# Fitting a nanobody to a Pseudomonas phage tail assembly chaperone-like protein

A surface that mixes small hydrophobic side chains with charged ones poses a double problem: a binder must cover the nonpolar atoms while leaving the charges with either water or a suitable partner. Such a surface, built from helices and loops, was the site on this target, a phage tail assembly chaperone-like domain-containing protein from Pseudomonas.

Target sequence: MNDVSIDVFPSLIPSKEGLELLEWSSIRVRRDQLLRETDHTQVQDCPLSDVQRTQAAAYRKLLRDVPQDVGDPFTVVWPEMPAFLQYSK

Starting nanobody (VHH): EVQLVESGGGQVETGGSLRLSCQASGSTSSIKIMAWFRQRPGKEREFVATIGAAGDSTTYGSSVKGRFTISRDNAKSTVYLQMNSLKPEDTAVYYCYAFLIRGSSWGQGTQVTVSS

Predicted structure:
Amino acid sequence: MNDVSIDVFPSLIPSKEGLELLEWSSIRVRRDQLLRETDHTQVQDCPLSDVQRTQAAAYRKLLRDVPQDVGDPFTVVWPEMPAFLQYSK
Amino acid sequence: EVQLVESGGGQVETGGSLRLSCQASGSTSSIKIMAWFRQRPGKEREFVATIGAAGDSTTYGSSVKGRFTISRDNAKSTVYLQMNSLKPEDTAVYYCYAFLIRGSSWGQGTQVTVSS
Repeated sequence: MNDVSIDVFPSLIPSKEGLELLEWSSIRVRRDQLLRETDHTQVQDCPLSDVQRTQAAAYRKLLRDVPQDVGDPFTVVWPEMPAFLQYSK
Repeated sequence: EVQLVESGGGQVETGGSLRLSCQASGSTSSIKIMAWFRQRPGKEREFVATIGAAGDSTTYGSSVKGRFTISRDNAKSTVYLQMNSLKPEDTAVYYCYAFLIRGSSWGQGTQVTVSS
């Protein structure tokens, strides 16, 4: 039994609460993916300037705060990834 | 969009104190994290301190820890940097920096000069 699992047995039309739980699960998956994509910025050997390190740390803090800062999952606004992380060769 | 204006810089003797202010204007409710950086002569900008939206989650650069304190007054949309026990090595242009959900903003900088 999973606290976030969907019980498909009782309804063909999901309740408002059921839709919110699904959306929160999707938000957490996306947050975790974005954190994983930026994990390399947190290692000491990563060749970043102080500005870049601070930008990455701030972005990651904003990501971790997403579930706590918004009461309605359908109004989430995702933080913008720092530009130096958006471009890959 | 957010504009940041630093003030409070000046000349002070070694061991002295200064308090820098950074006043934000524009869409200030969008500001999430505020930071101070500094640029010493001939060096790249280096991290000084950060503070979160609620005035919490403070972090400091190793060279200023224990001497500098960041704080914010959200009612005035202002962030402060209290600088104590100043050293000649603290001579720099100090910049305020704001992280928004979308984008970021730099201030113009304020000069701090610590004389020996």

Residues are numbered sequentially along each chain, without an antibody numbering scheme. All structures and effects on binding came from a structure prediction model, so they are presumably reasonable guesses rather than measurements.

At the start, the nanobody's framework residues F37, F47 and W106 covered the target's D50, V51 and T54. CDR1 and CDR3 met the target's helical surface from T54 to L62, and CDR3 also reached its V77–E80 loop. Each trial made replacements in the parent, meaning the best nanobody so far.

## Trial 1: L100R and G103K

In CDR3, L100 grazed target L62, and the backbone of G103 hydrogen-bonded to target E80. Replacing them with arginine and lysine was predicted to diminish binding. The variant could not be placed reliably, so neither replacement could be singled out.

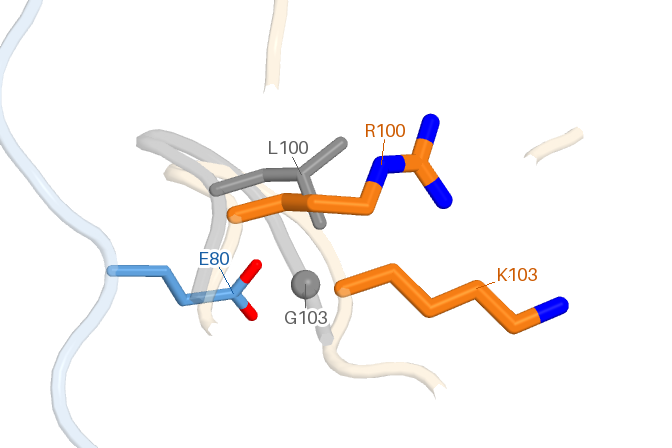
L100R and G103K near target E80, with old side chains gray, new ones orange and target residues blue. Only one of the repeated predictions is pictured each time, with dashes for its possible hydrogen bonds; only those that persist from model to model count as bonds in the text.

## Trial 2: R102G

Glycine replaced R102, a CDR3 residue in light contact with target V77, W78 and E80. Predicted binding was weaker. No dependable pose emerged, but removing the side chain may have made CDR3 too flexible.

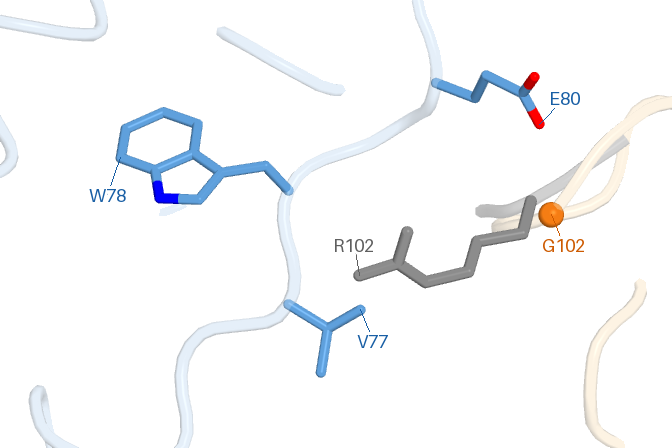
R102G beside target V77, W78 and E80.

## Trial 3: F99L

The ring of F99 in CDR3 rested against target T54, Q55 and A58. With leucine there, the design ranked far worse. Its placement was uncertain, although a smaller, branched side chain plausibly could not cover the helix as a flat ring did.

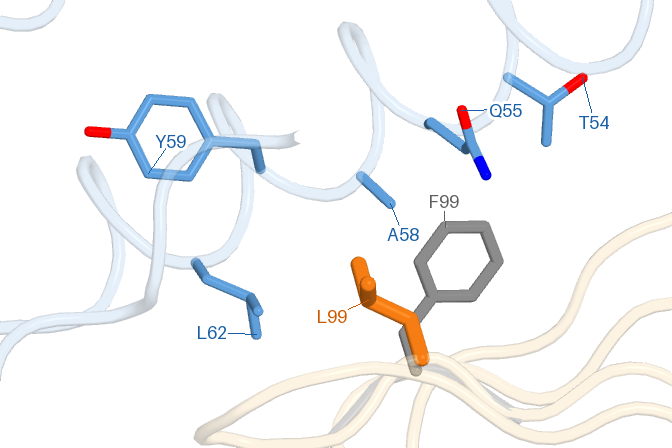
F99L laid onto the parent's pose, with target T54, Q55, A58, Y59 and L62.

## Trial 4: I33F

I33 of CDR1, nestled against target A58, K61 and L62, became phenylalanine. This was computed to be highly unfavorable. The complex was not confidently modelled; the ring may have been too bulky for a space that isoleucine already filled.

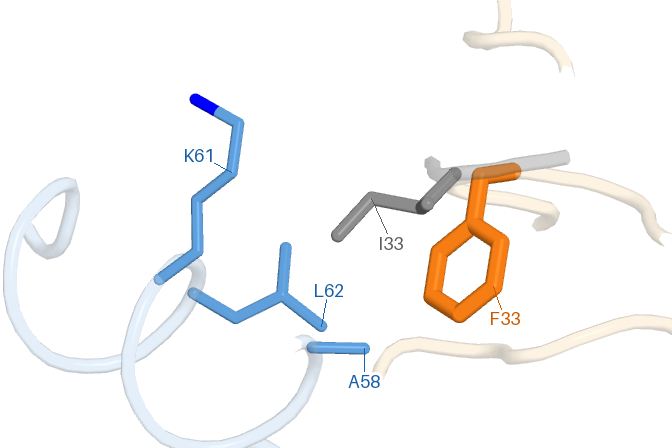
I33F beside target A58, K61 and L62.

## Trial 5: I101R

Arginine replaced I101 in CDR3, which lay against target V77 and P79 and shared a backbone hydrogen bond with E80. The ranking was essentially unchanged, and the parent was kept. Arginine lost the P79 contact but preserved the others, probably because its aliphatic stem could cover valine and the hydrogen bond needed only main-chain atoms.

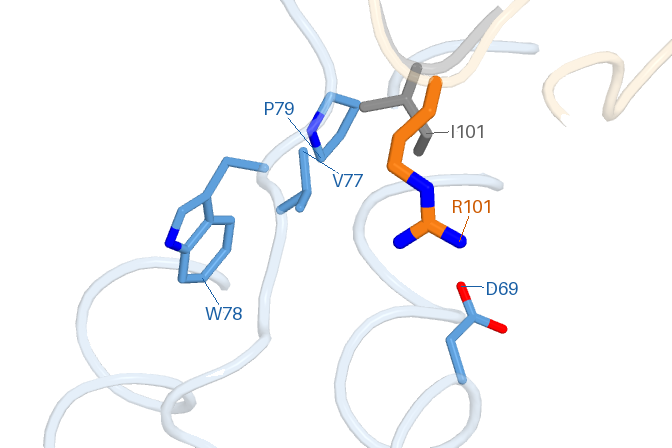
I101R with target D69, V77, W78 and P79.

## Trial 6: S57I and F99L

S57 in CDR2, which brushed target K61, became isoleucine, while F99, lying on target T54, Q55 and A58, became leucine. The pair was expected to hurt binding and gave no reliable pose. F99L could account for the loss, given trial 3, leaving the role of S57I unclear.

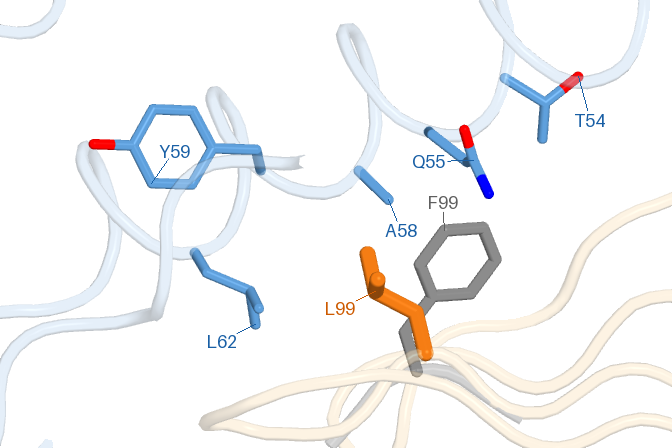
F99L superposed on the parent's pose, near target T54, Q55, A58, Y59 and L62.

## Trial 7: R102L

Leucine took the place of R102, at the fringe of target V77, W78 and E80. The variant ranked worse. Without a trustworthy structure, one can only suggest that a purely nonpolar side chain was poorly suited to this partly charged edge.

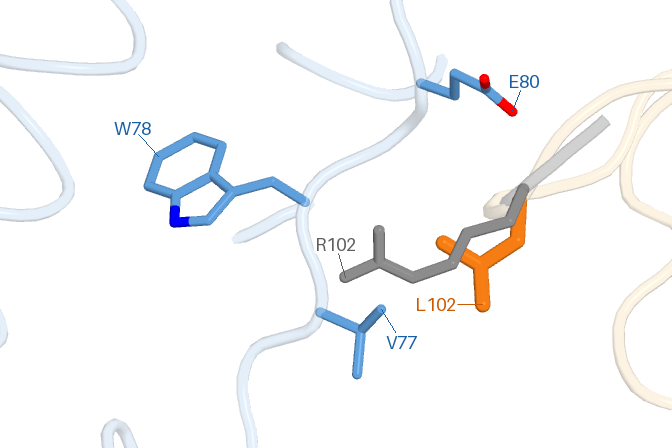
R102L near target V77, W78 and E80.

## Trial 8: A54R

The nanobody's A54, in CDR2, had no persistent contact with the target. Replacing it with arginine was predicted to boost binding, and A54R entered the parent. The new side chain formed a salt bridge with target D69, apparently supplying both the reach and the positive charge that alanine lacked.

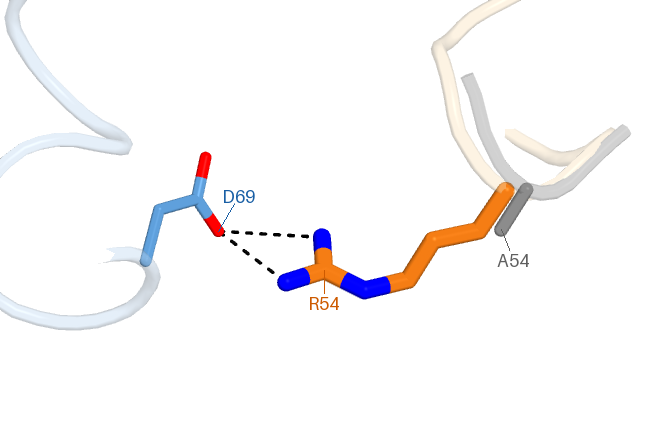
A54R with target D69.

## Trial 9: M34T

Threonine replaced M34, a CDR1 residue that did not steadily touch the target. Predicted binding was stronger, and M34T was carried forward.

T34 made no steady contact either. Elsewhere, nanobody F37 gained packing against target D50, and nanobody R54 and D56 formed salt bridges with target D65 and K61, respectively. G103 in CDR3 lost its hydrogen bond to target E80. The benefit was presumably indirect, perhaps through a shift in how the loops sat.

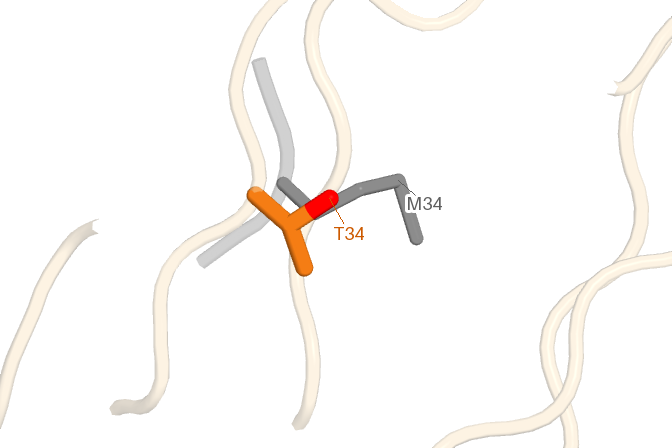
M34T, with no target residue close enough to draw.

## Trial 10: D56L

D56 in CDR2 paired with target K61 but also lay near the like charge of target D65. Its replacement by leucine was computed to be unfavorable. Leucine found no lasting partner, and nanobody R54 and F37 lost their contacts with target D65 and D50, although the G103 bond to target E80 returned. The salt bridge to K61 seemed worth more than relief from repulsion.

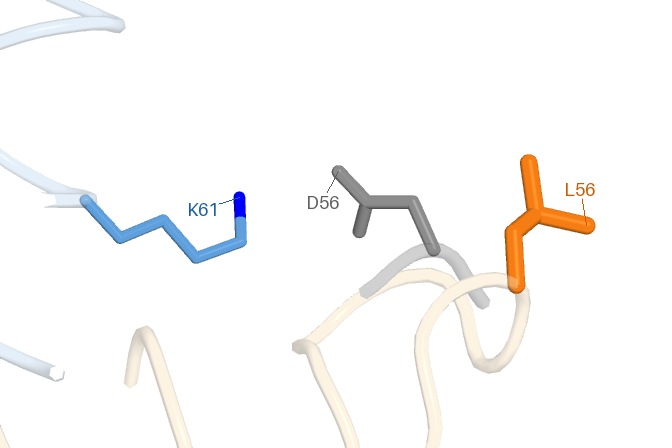
D56L beside target K61.

## Trial 11: Y97R and G103K

In CDR3, Y97 packed against and hydrogen-bonded to target Q55, while G103 now only skirted target E80. With arginine and lysine in their places, predicted binding was much weaker. No pose was secure enough to explain why. G103K had now appeared in two losing pairs, but neither isolated its effect.

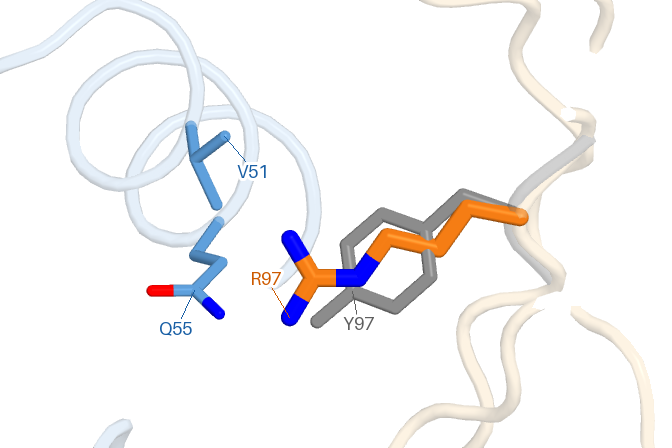
Y97R laid onto the parent's pose, with target V51 and Q55.

## Trial 12: I33G

Glycine replaced I33, removing the side chain that met target A58, K61 and L62. The design ranked worse. G33 made no steady contact, and nanobody F47 and S57 lost their packing against target T54 and K61, although F99 gained target L62. Together with I33F, this suggested that the position needed a medium-sized hydrophobic group.

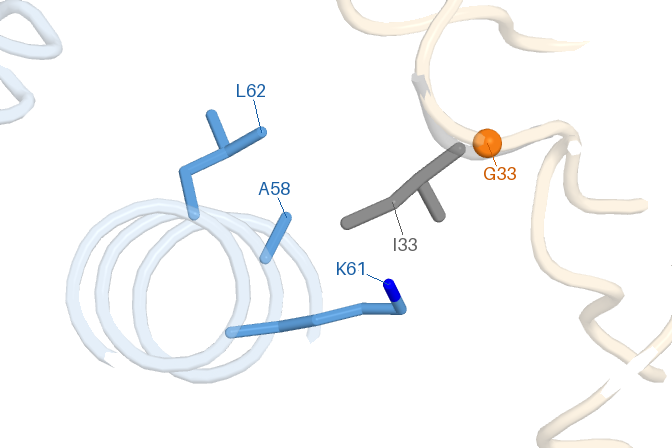
I33G with target A58, K61 and L62.

## Trial 13: A35H

A35 of CDR1, in marginal contact with target T54, became histidine. The replacement was predicted to diminish binding sharply. The variant's position on the target was unresolved, but a polar ring may have been hard to accommodate where a methyl group had been.

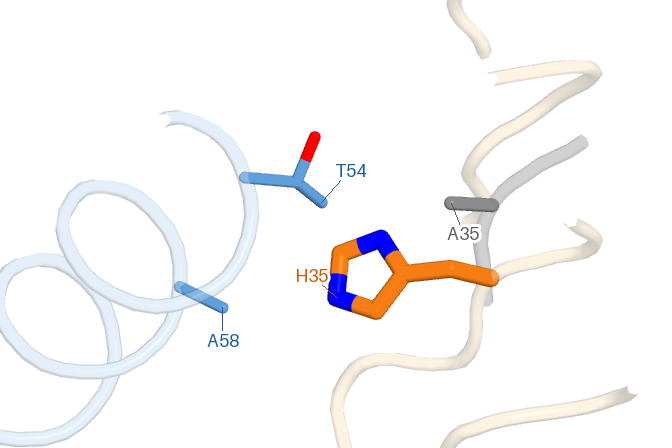
A35H near target T54 and A58.

## Trial 14: K32I

K32 in CDR1 leaned on target L62. Changing it to isoleucine was expected to hurt greatly, and no convincing complex was obtained. Lysine can lay its flexible stem against leucine while keeping its charge in water, which a short, branched side chain perhaps could not imitate.

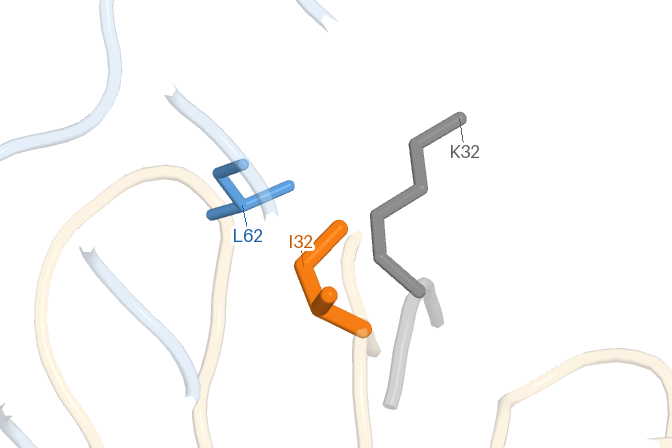
K32I beside target L62.

## Trial 15: F99L and R102F

F99, on target T54, Q55 and A58, became leucine, and R102 became phenylalanine. In this parent, R102 lay against target V77 and hydrogen-bonded to the backbone of W78. The combination ranked far worse, with no reliable pose. Because F99L alone had been very costly, little could be concluded about R102F.

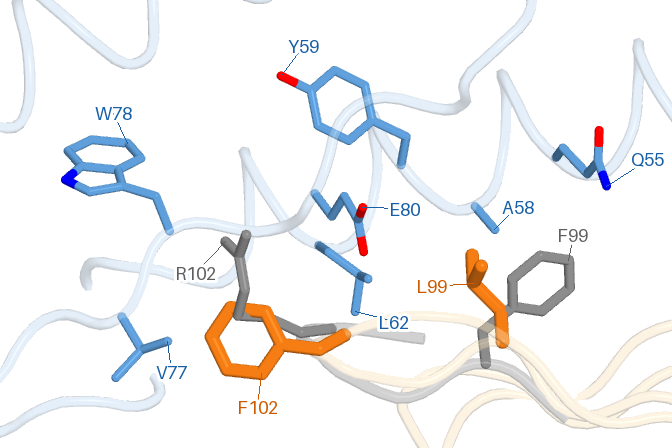
F99L and R102F superposed on the parent's pose, with target Q55, A58, Y59, L62, V77, W78 and E80.

## Trial 16: G52S and Y97L

Serine replaced G52 of CDR2, which grazed target K61, and leucine replaced Y97, the hydrogen-bonding and packing partner of target Q55. Together they were computed to be favorable, and both joined the parent.

S52 still only grazed K61, and L97 had no steady target contact. Nanobody R54 gained a hydrogen bond to target Q68, while I101 lost its packing against target P79. A subtle repositioning of CDR2 may have helped, but the gain could not be assigned to either replacement.

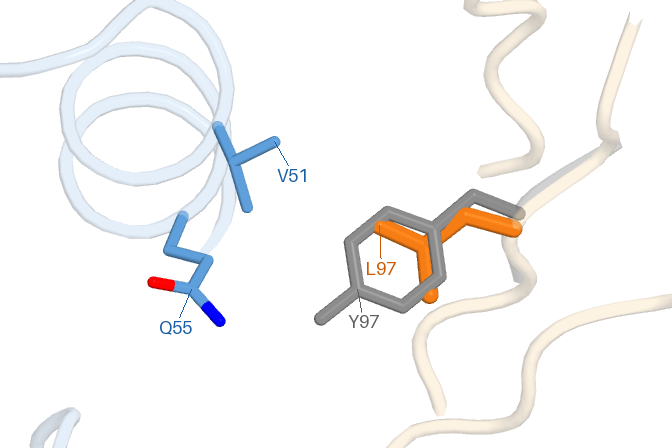
Y97L with target V51 and Q55.

## Trial 17: A35Y

Tyrosine replaced A35, which still touched target T54 only lightly. Predicted binding weakened. The ring packed against T54, and nanobody R102 gained a salt bridge with target E80. However, nanobody F47, R54 and D56 lost their respective packing, hydrogen bond and salt bridge with target T54, Q68 and K61. As suspected for histidine, added bulk probably disturbed the surrounding fit.

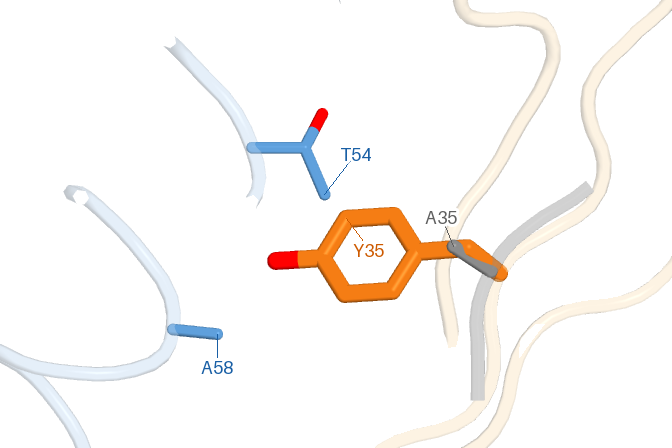
A35Y near target T54 and A58.

## Trial 18: R102Q

R102, now resting on target V77 and E80 and hydrogen-bonded to the W78 backbone, became glutamine. Predicted binding was about the same, so the parent kept arginine. Glutamine reproduced these contacts. Set against the glycine and leucine results in an earlier parent, this implied that length and hydrogen bonding mattered more than charge.

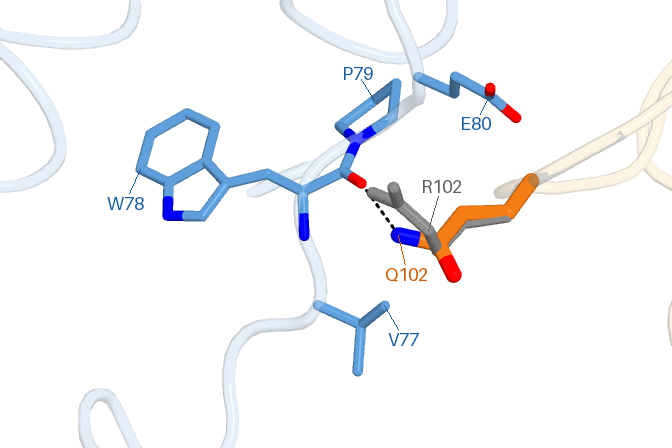
R102Q with target V77, W78, P79 and E80.

## Trial 19: T50H

The nanobody's T50, in CDR2, made glancing contact with target T54. A histidine there ranked worse. It touched T54 just as lightly, and nanobody I101 regained packing against target P79, so the contacts did not explain the loss.

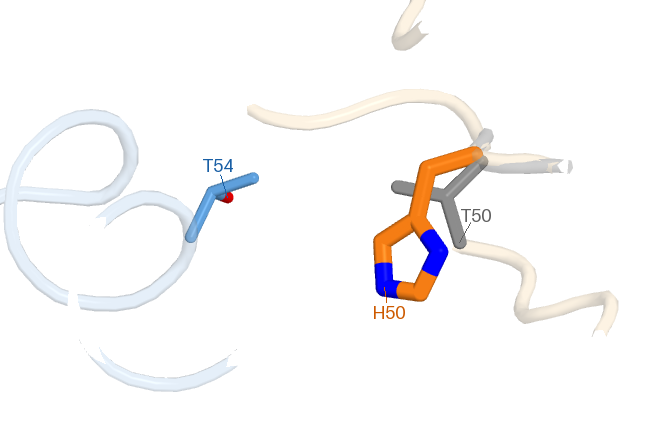
T50H beside target T54.

## The final design: M34T, G52S, A54R and Y97L

The best design was the parent established in trial 16. It ranked far better than the start, and its interface was predicted with confidence.

Final nanobody: EVQLVESGGGQVETGGSLRLSCQASGSTSSIKITAWFRQRPGKEREFVATISARGDSTTYGSSVKGRFTISRDNAKSTVYLQMNSLKPEDTAVYYCLAFLIRGSSWGQGTQVTVSS

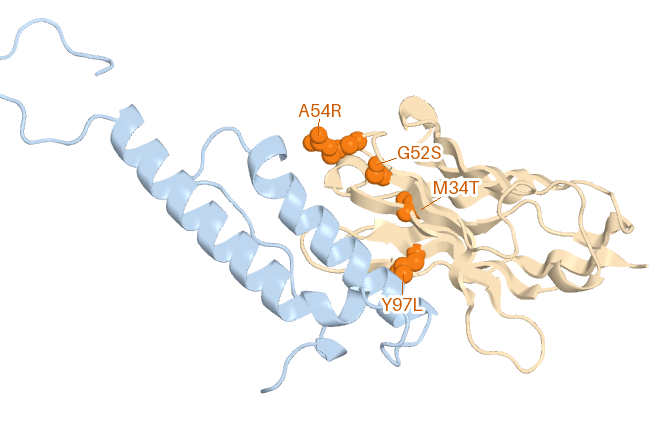
The final complex, with the target pale blue, the nanobody pale orange and side chains that differ from the start as orange spheres.

## What this target wants from a binder

The predictions favored a closely fitted hydrophobic center. On the nanobody, this meant aromatic F99 against target T54, Q55 and A58, medium-sized I33 against target A58, K61 and L62, and K32 alongside target L62. Framework aromatics F37, F47 and W106 covered the target's D50–T54 patch, although they were never varied.

Around that center, the predictions favored complementary charges, with nanobody R54 facing target D69 and D56 facing target K61. Along the target's V77–E80 loop, nanobody position 101 accepted isoleucine or arginine, and position 102 did best with a long polar side chain. Threonine was preferred to methionine at nanobody position 34 despite making no steady contact, and S52 and L97 were supported only as a pair.

The nanobody replacements to avoid, by these predictions, were rings at 33, 35 or 50, glycine at 33 or 102, leucine at 99, and aliphatic residues in place of K32, D56 or R102.